# Side-chain replacements in a minibinder against a PsbP domain protein

A histidine on one of the target's strands, flanked by an arginine and a proline from nearby loops, marks one end of the binding site. The site continues between a sheet and an alanine-rich helix toward a cluster of aromatic residues. The target is a PsbP C-terminal domain-containing protein from Planctomycetota, possibly shown as a single domain.

Target sequence: MPAEFNKLGITFQYPDNWELDEEDALSGRRSVTVVSPGGAFWSISVHPGSTDPVILAEAAVDAMKAEYRELEAEITRETVAGREMVGYDLSFYYLDLTNTASVRCIRTDRATYTLFCQAEDREFEKLHAVFHAMTASFLNNLKPPKSWDPRRSERNGPE

Starting binder, 64 residues: MSLDEDEAKLYQLIVAYRISKNYYRRVLPKDPNNKELIEALERRLKQMKKEIRELEEKIEREEQ

Predicted starting complex, target first:
């Protein structure tokens, strides 16, 4: 049965045997992370809606390059649950193991979100569908854009 | 520094923090007697959290 996170305007489902990182409470206003039993993680951070998602995606690459001199980064665009995201697929060596990371960023009228996940390559392959399902659950729970809220300034009913 | 530059820097710190914490989690159960490494990682994580908090507070003041 999946567990649900629903705080700070962020909603997603995750496997009930994954751990919510509660020590990140200070960054929980902006960020939340879940960790697999194998040590993989999937994380969301929240930024003002005016923030350019490309700048955030590049910031993630810059952080990774500072840690891993031989980082390989490939820019990508991905649509999940009907929402287009911009980001990078990242490959690197970490603790004598090959690892994969993924950053995806999406601007909405309420906020700009980042989704970051990382795992050792064999774990990443096993968890790819789980990462995708968590991402889809988050995106499916985003509120509709304010600009087409039918109650805002006029009634749009079938009348 | 623009709000976009502050947000990019904030996200750089968050990513670096997440990576470092993931490393710490992998080291702690596998090499629990390497106290020097564990203590160094804990100090780094504490410093990174402080930097994240300070930048978040700066941004919040500027958004008011």
């Amino acid at each position: 049965m999946p567990a649900e996170f629903n705080k700070l305007g962020i909603t997603f489902q995750y496997p009930d045997n994954w751990e919510l990182d509660e020590e990140d409470a200070l960054s929980g206003r902006r960020s939340v992370t879940v960790v697999s039993p194998g040590g993989a993680f999937w994380s969301i951070s929240v930024h003002p809606g005016s923030t350019d998602p490309v700048i955030l995606a590049e910031a993630a690459v810059d952080a990774m390059k500072a840690e891993y001199r031989e980082l390989e980064a490939e820019i990508t665009r991905e649509t999940v649950a009907g929402r287009e995201m911009v980001g990078y697929d990242l490959s690197f060596y970490y603790l004598d193991l090959t690892n994969t990371a993924s950053v995806r960023c999406i601007r909405t009228d309420r906020a700009t979100y980042t989704l970051f996940c990382q795992a050792e390559d064999r774990e990443f392959e096993k968890l790819h569908a789980v990462f995708h399902a968590m991402t889809a659950s988050f995106l499916n729970n985003l509120k509709p854009p304010k600009s087409w809220d039918p109650r805002r300034s006029e009634r749009n009913g079938p009348e | 520094m623009s709000l976009d530059e502050d947000e990019a820097k904030l996200y750089q710190l968050i990513v670096a923090y997440r990576i470092s914490k993931n490393y710490y989690r992998r080291v702690l159960p596998k090499d629990p007697n390497n106290k020097e490494l564990i203590e160094a990682l804990e100090r780094r994580l504490k410093q990174m959290k402080k930097e994240i908090r300070e930048l978040e507070e700066k941004i919040e003041r500027e958004e008011q």

Every structure and outcome here comes from a computer model, and none is an experimental measurement. The binder lays its first helix along the site, while its second helix initially contributes little. Each design is compared with its parent, the best design up to that point.

## I to N at position 14 and V to F at position 15

Predicted binding is greatly reduced. Binder N14 loses isoleucine's faint contact with target S31 and S45. Binder F15 meets the same target residues as valine, A60, A63, M64 and F116, but the binder shifts and its E7 loses the hydrogen bond to target H47. The ring may be too large for this hydrophobic pocket, although neither replacement is tested alone.

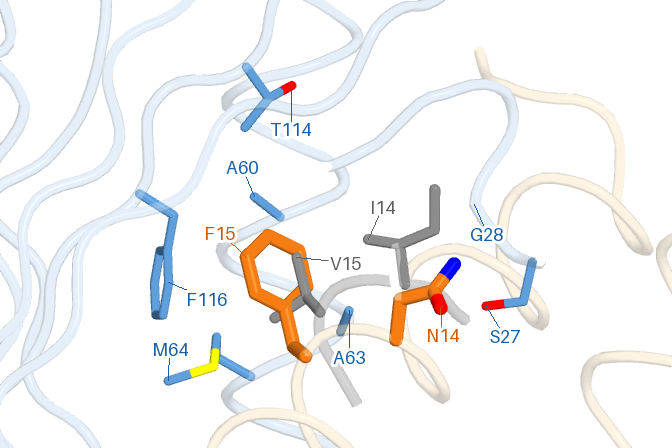
V to F at position 15 and I to N at position 14 near target A60, A63, M64 and F116, with old side chains gray, new ones orange and target residues blue. Only one of the repeated predictions is pictured each time, with dashes for its possible hydrogen bonds; the text goes by what most predictions agree on, which may be fewer bonds.

## R to F at position 18 and E to A at position 56

This pair also reduces predicted binding sharply. Binder R18 forms a salt bridge with target D24 and hydrogen bonds with S31, T33 and S43, whereas F18 only grazes the area. Binder A56 gives up a marginal contact with the target loop around L26. A rigid ring may sit poorly among these hydroxyl groups, but the blame cannot be divided.

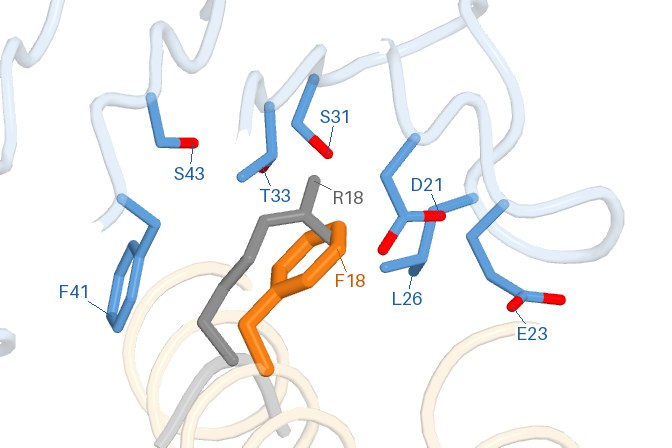
R to F at position 18, with target S31, T33, F41 and S43.

## E to D at position 7

The result is a large reduction in predicted binding. Binder E7 makes a salt bridge with target R30, hydrogen-bonds to H47 and rests against P48 and T51. D7 keeps the charge but makes neither polar interaction. Aspartate is one methylene shorter, so reach appears to matter.

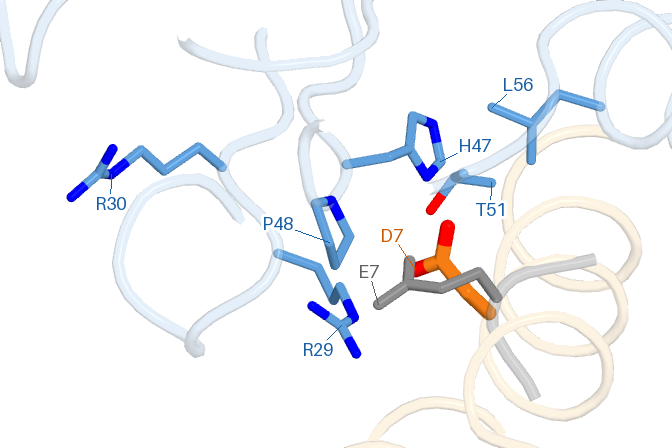
E to D at position 7, with target R30, H47, P48 and T51.

## V to G at position 15

Predicted binding is heavily reduced, and the model cannot place the binder reliably. Binder V15 sits among target A60, A63, M64 and F116. Glycine would leave that space empty and can destabilize a helix. Together with the phenylalanine design, this suggests a preference for a compact hydrophobic side chain.

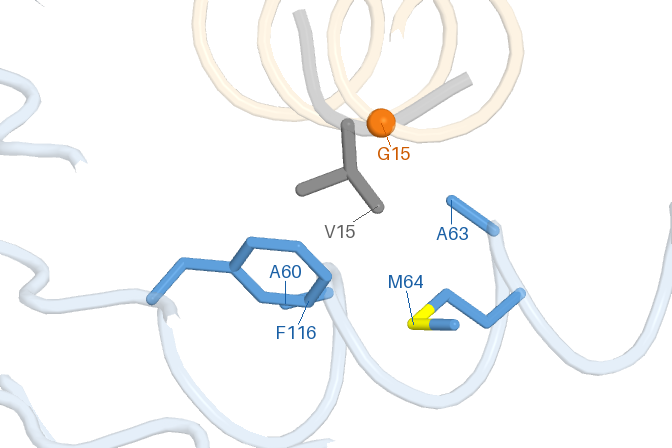
V to G at position 15, with target A60, A63, M64 and F116.

## R to D at position 53 and I to A at position 59

Here predicted binding is reduced. Both positions lie on the binder's second helix, and neither holds a lasting target contact before or after. Even so, the binder shifts and its E7 lets go of target H47 and P48. Contacts at the replaced positions do not explain the result.

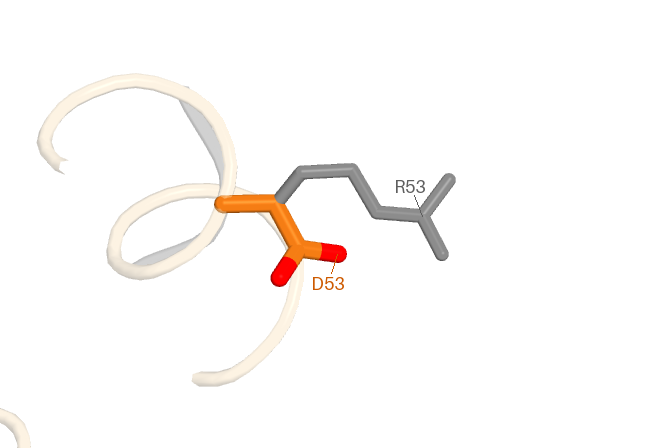
R to D at position 53, with the old binder laid onto the new pose and no target residue close enough to draw.

## A to G at position 8

Predicted binding is much reduced. Binder A8 only brushes target I55, L56 and A59, and G8 still brushes the last two. However, the pose moves, and binder Y11 loses its contact with target L56 and its hydrogen bond to T114. Glycine probably loosens the first helix. The starting design remains the parent.

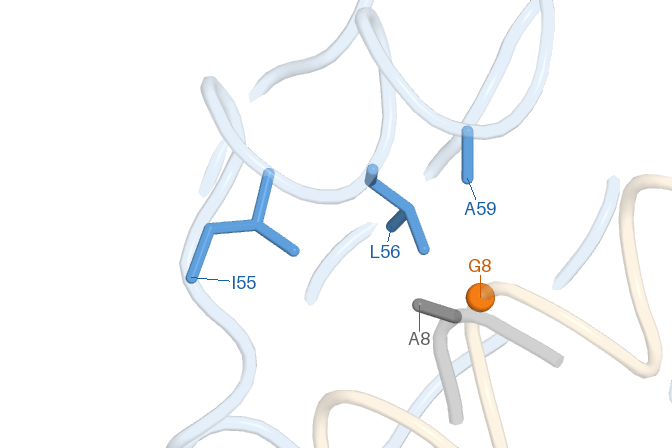
A to G at position 8, with target I55, L56 and A59.

## I to L at position 14 and E to S at position 63

Predicted binding is essentially unchanged. Binder L14 leans on target L26, where isoleucine skimmed S31 and S45, and binder S63 loses a slight touch on target P48. The added hydrophobic contact brings no net benefit in this pair, which is not kept.

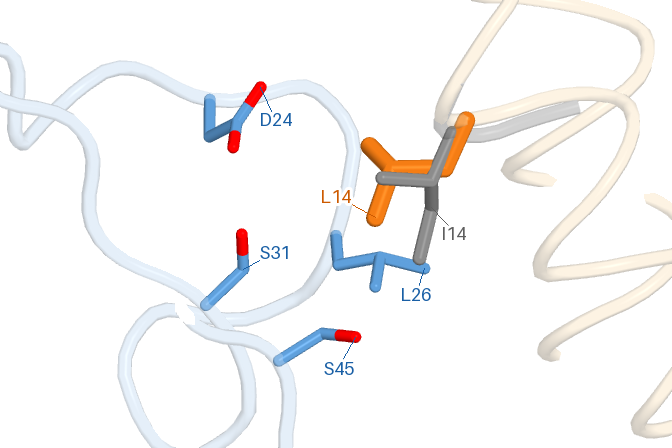
I to L at position 14, with target L26, S31 and S45.

## D to Q at position 4 and E to M at position 56

With these replacements, predicted binding is improved. Binder Q4 keeps aspartate's contact with target I55 and adds a hydrogen bond to the backbone of D52. On the second helix, binder M56 settles against target L26 and R30, which glutamate scarcely reached. A neutral amide plausibly suits the acidic D52 region, and methionine offers a flexible nonpolar partner for leucine. Either or both could be responsible, and this design becomes the parent.

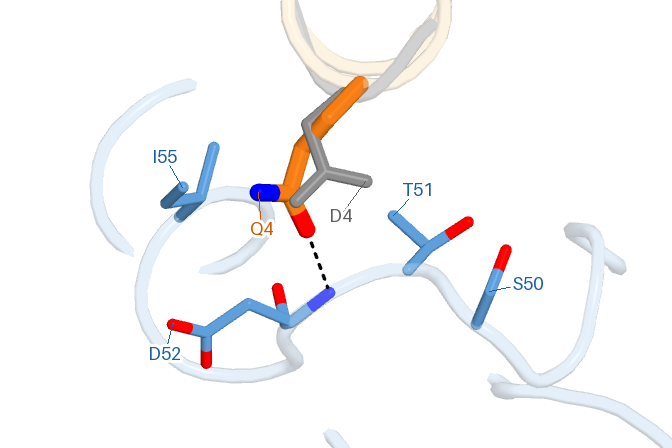
D to Q at position 4, with target D52 and I55.

## A to I at position 8 and I to Y at position 14

The pair leaves predicted binding about the same. Binder I8 now presses against target I55 and L56. Binder Y14 keeps the contact with target L26 that I14 makes in this parent and adds hydrogen bonds to D24, S31, T33 and S43. Meanwhile, binder Q4 loses its hold on target D52 and I55, so gains and losses may cancel. Neither replacement is kept.

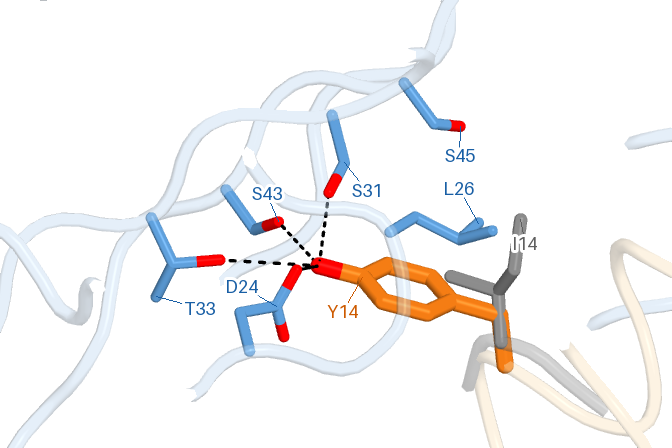
I to Y at position 14, with target D24, L26, S31, T33 and S43.

## I to Q at position 19

This replacement improves predicted binding. In the parent, binder I19 touches only target M64. Q19 retains that contact, extends to E67 and Y68, and hydrogen-bonds to Y68 and Q118. Nearby, binder N22 and Y23 gain hydrogen bonds to target Y94. Glutamine seems to suit the polar rim of the pocket, with its methylenes against methionine and its amide free to bond. The design is the new parent.

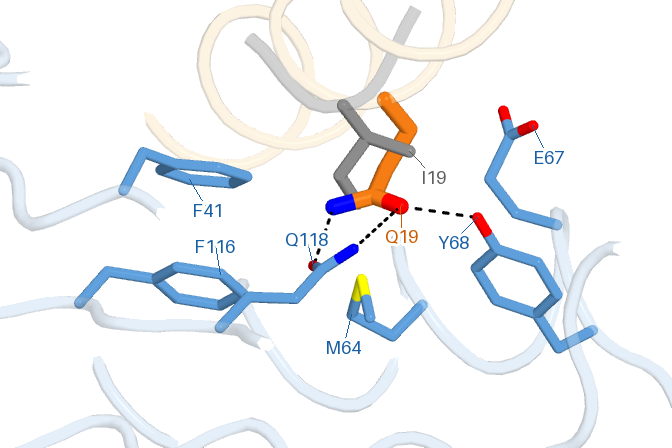
I to Q at position 19, with target M64, E67, Y68 and Q118.

## I to E at position 14 and R to L at position 18

No appreciable change in predicted binding follows. Binder E14 still touches target L26, although its charge lies near acidic D24. Binder L18 stays against target F41 but loses arginine's hydrogen bonds to S31 and S43. Those bonds therefore look dispensable here, and the earlier phenylalanine design may have suffered from ring shape or from its accompanying replacement. The parent stays.

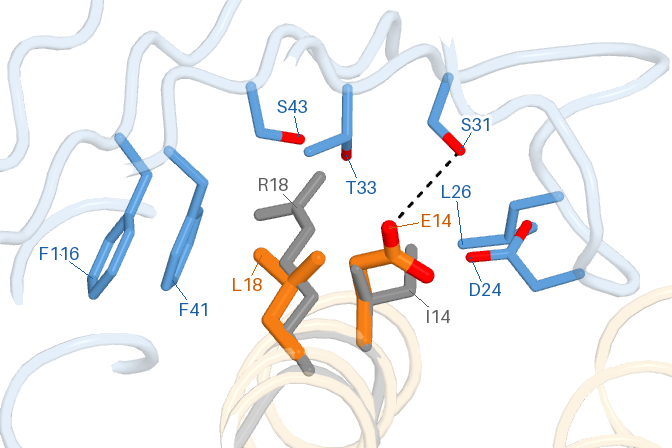
R to L at position 18 and I to E at position 14, with target D24, L26, S31, F41 and S43.

## Y to L at position 11 and I to E at position 14

Predicted binding is again roughly unchanged. Binder L11 keeps tyrosine's contacts with target H47, L56 and T114, but loses S45, A60 and the hydrogen bond to T114. Binder E14 trades target L26 for a hydrogen bond to S45. A smaller hydrophobic residue seems sufficient at position 11, though E14 may be compensating. The pair is set aside.

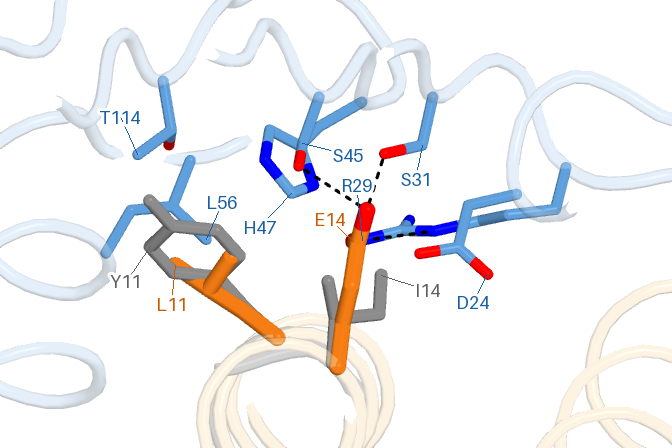
Y to L at position 11 and I to E at position 14, with target S45, H47, L56 and T114.

## N to D at position 22 and R to M at position 26

Predicted binding is strongly reduced, with no dependable placement of the binder. In the parent, binder N22 lies against target F41 and hydrogen-bonds to Y94, while binder R26 rests on target L95. Aspartate cannot donate a side-chain hydrogen bond and would put a charge beside aromatic rings. That is a plausible cause, but methionine may contribute.

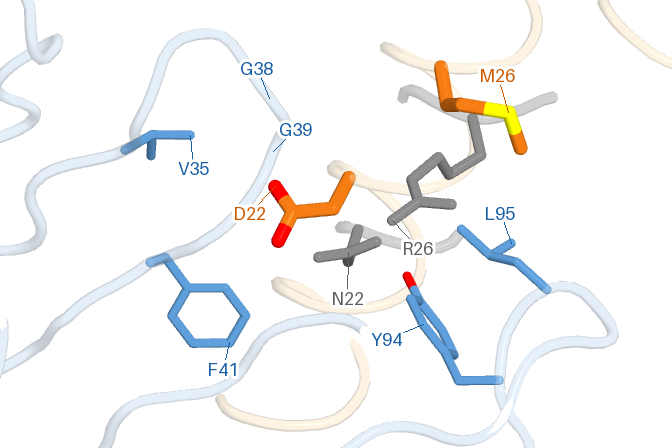
N to D at position 22 and R to M at position 26, with target F41, Y94 and L95.

## R to Y at position 25

The design leaves predicted binding largely unchanged. Binder R25 forms a salt bridge with target D21, whereas Y25 finds no lasting partner. Binder R18 leaves target S31 and S43 to pair with D21 and E23, which may make up the loss. Arginine is retained.

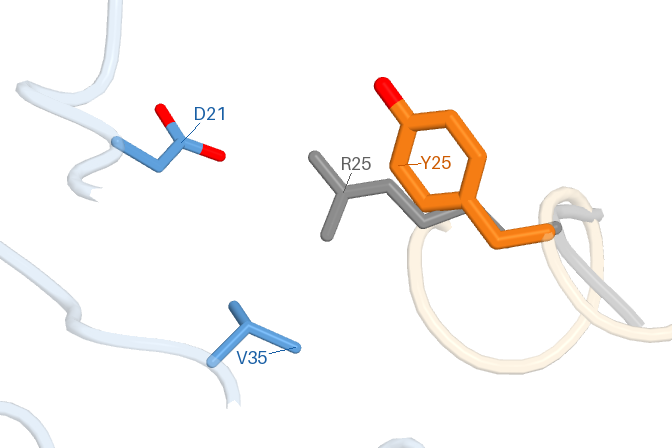
R to Y at position 25, with target D21 and V35.

## R to Q at position 26 and R to K at position 44

Predicted binding stays close to the parent's. Binder Q26 only skims target Y94 and L95, loosening arginine's contact with L95. Binder K44 loses the salt bridge to target E67. Neither arginine appears essential, which adds suspicion to D22 in the earlier pair. These replacements are not carried forward.

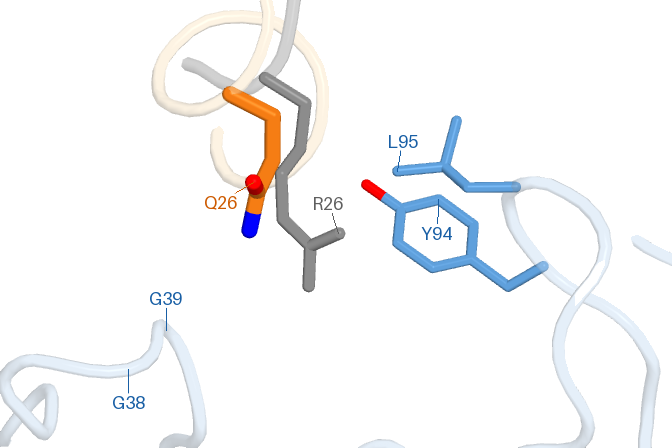
R to Q at position 26, with target Y94 and L95.

## E to Y at position 7

Predicted binding is greatly reduced, and the model settles on no trustworthy arrangement. Tyrosine cannot reproduce binder E7's salt bridge to target R30, and its ring may crowd H47 and P48. Since aspartate also fares badly, the position seems to need both negative charge and glutamate's length.

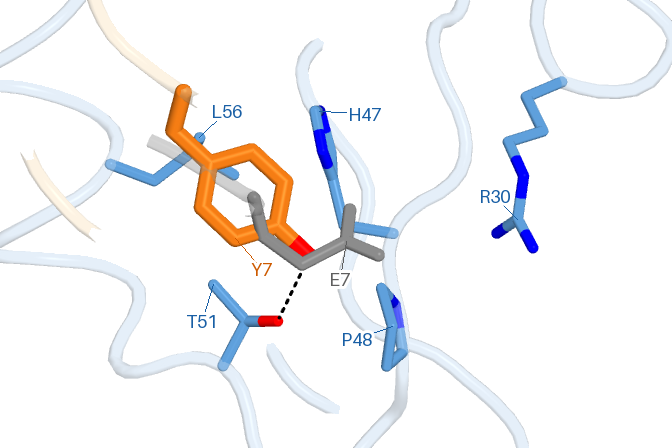
E to Y at position 7, with target R30, H47 and P48.

## Q to Y at position 12

This leaves predicted binding effectively unchanged. Binder Q12 lies against target A59 and A63, and Y12 moves along that helix to D62 and A63. The surface apparently accommodates a ring without rewarding it, so glutamine stays.

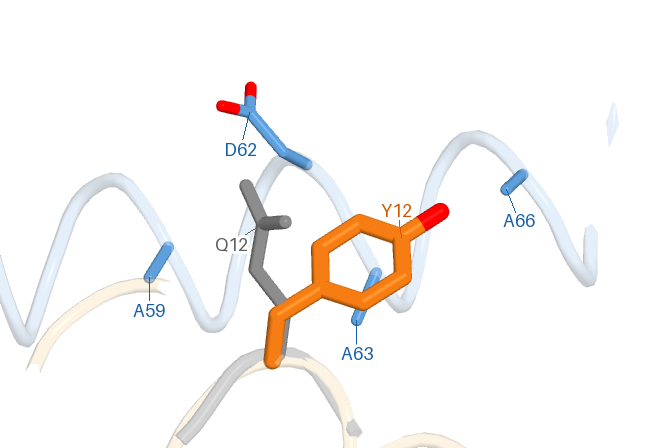
Q to Y at position 12, with target A59, D62 and A63.

## The best design and what the target wants

The best design carries D to Q at position 4, I to Q at position 19 and E to M at position 56. Its predicted binding is improved over the start, and its interface is modelled with confidence.

Final sequence: MSLQEDEAKLYQLIVAYRQSKNYYRRVLPKDPNNKELIEALERRLKQMKKEIRELMEKIEREEQ

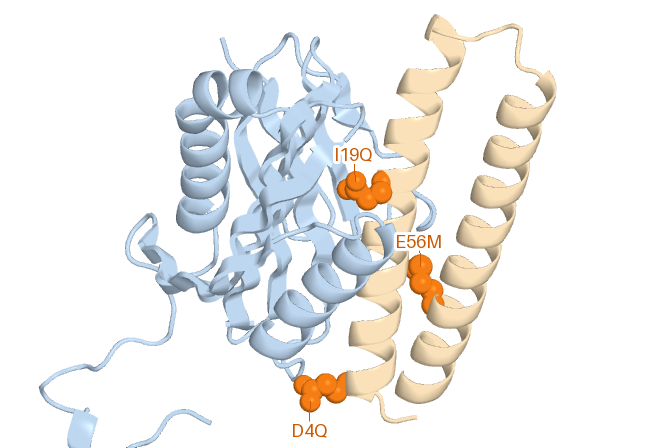
The whole final complex, with the target pale blue, the binder pale orange and side chains that differ from the start as orange spheres.

The predictions favor a first helix anchored by glutamate at binder position 7, reaching target R30 and H47, and by a compact hydrophobic residue at position 15, facing target A60, A63 and M64. Binder position 11 suits tyrosine, or leucine alongside E14, against target L56 and T114. Glutamine at binder position 19 is the one isolated gain, bonding to target Y68 and Q118, and asparagine at position 22 appears well matched to target F41 and Y94. Binder Q4 and M56 are favored as a pair, meeting target D52 and L26 respectively.

Binder positions 12, 14, 25, 26 and 44 tolerate some variation, and position 18 accepts leucine alongside E14. The predictions argue against aspartate or tyrosine at position 7 and glycine at positions 8 or 15. They also discourage the pairs N14 with F15, F18 with A56, D22 with M26, and D53 with A59, although the individual culprits remain uncertain.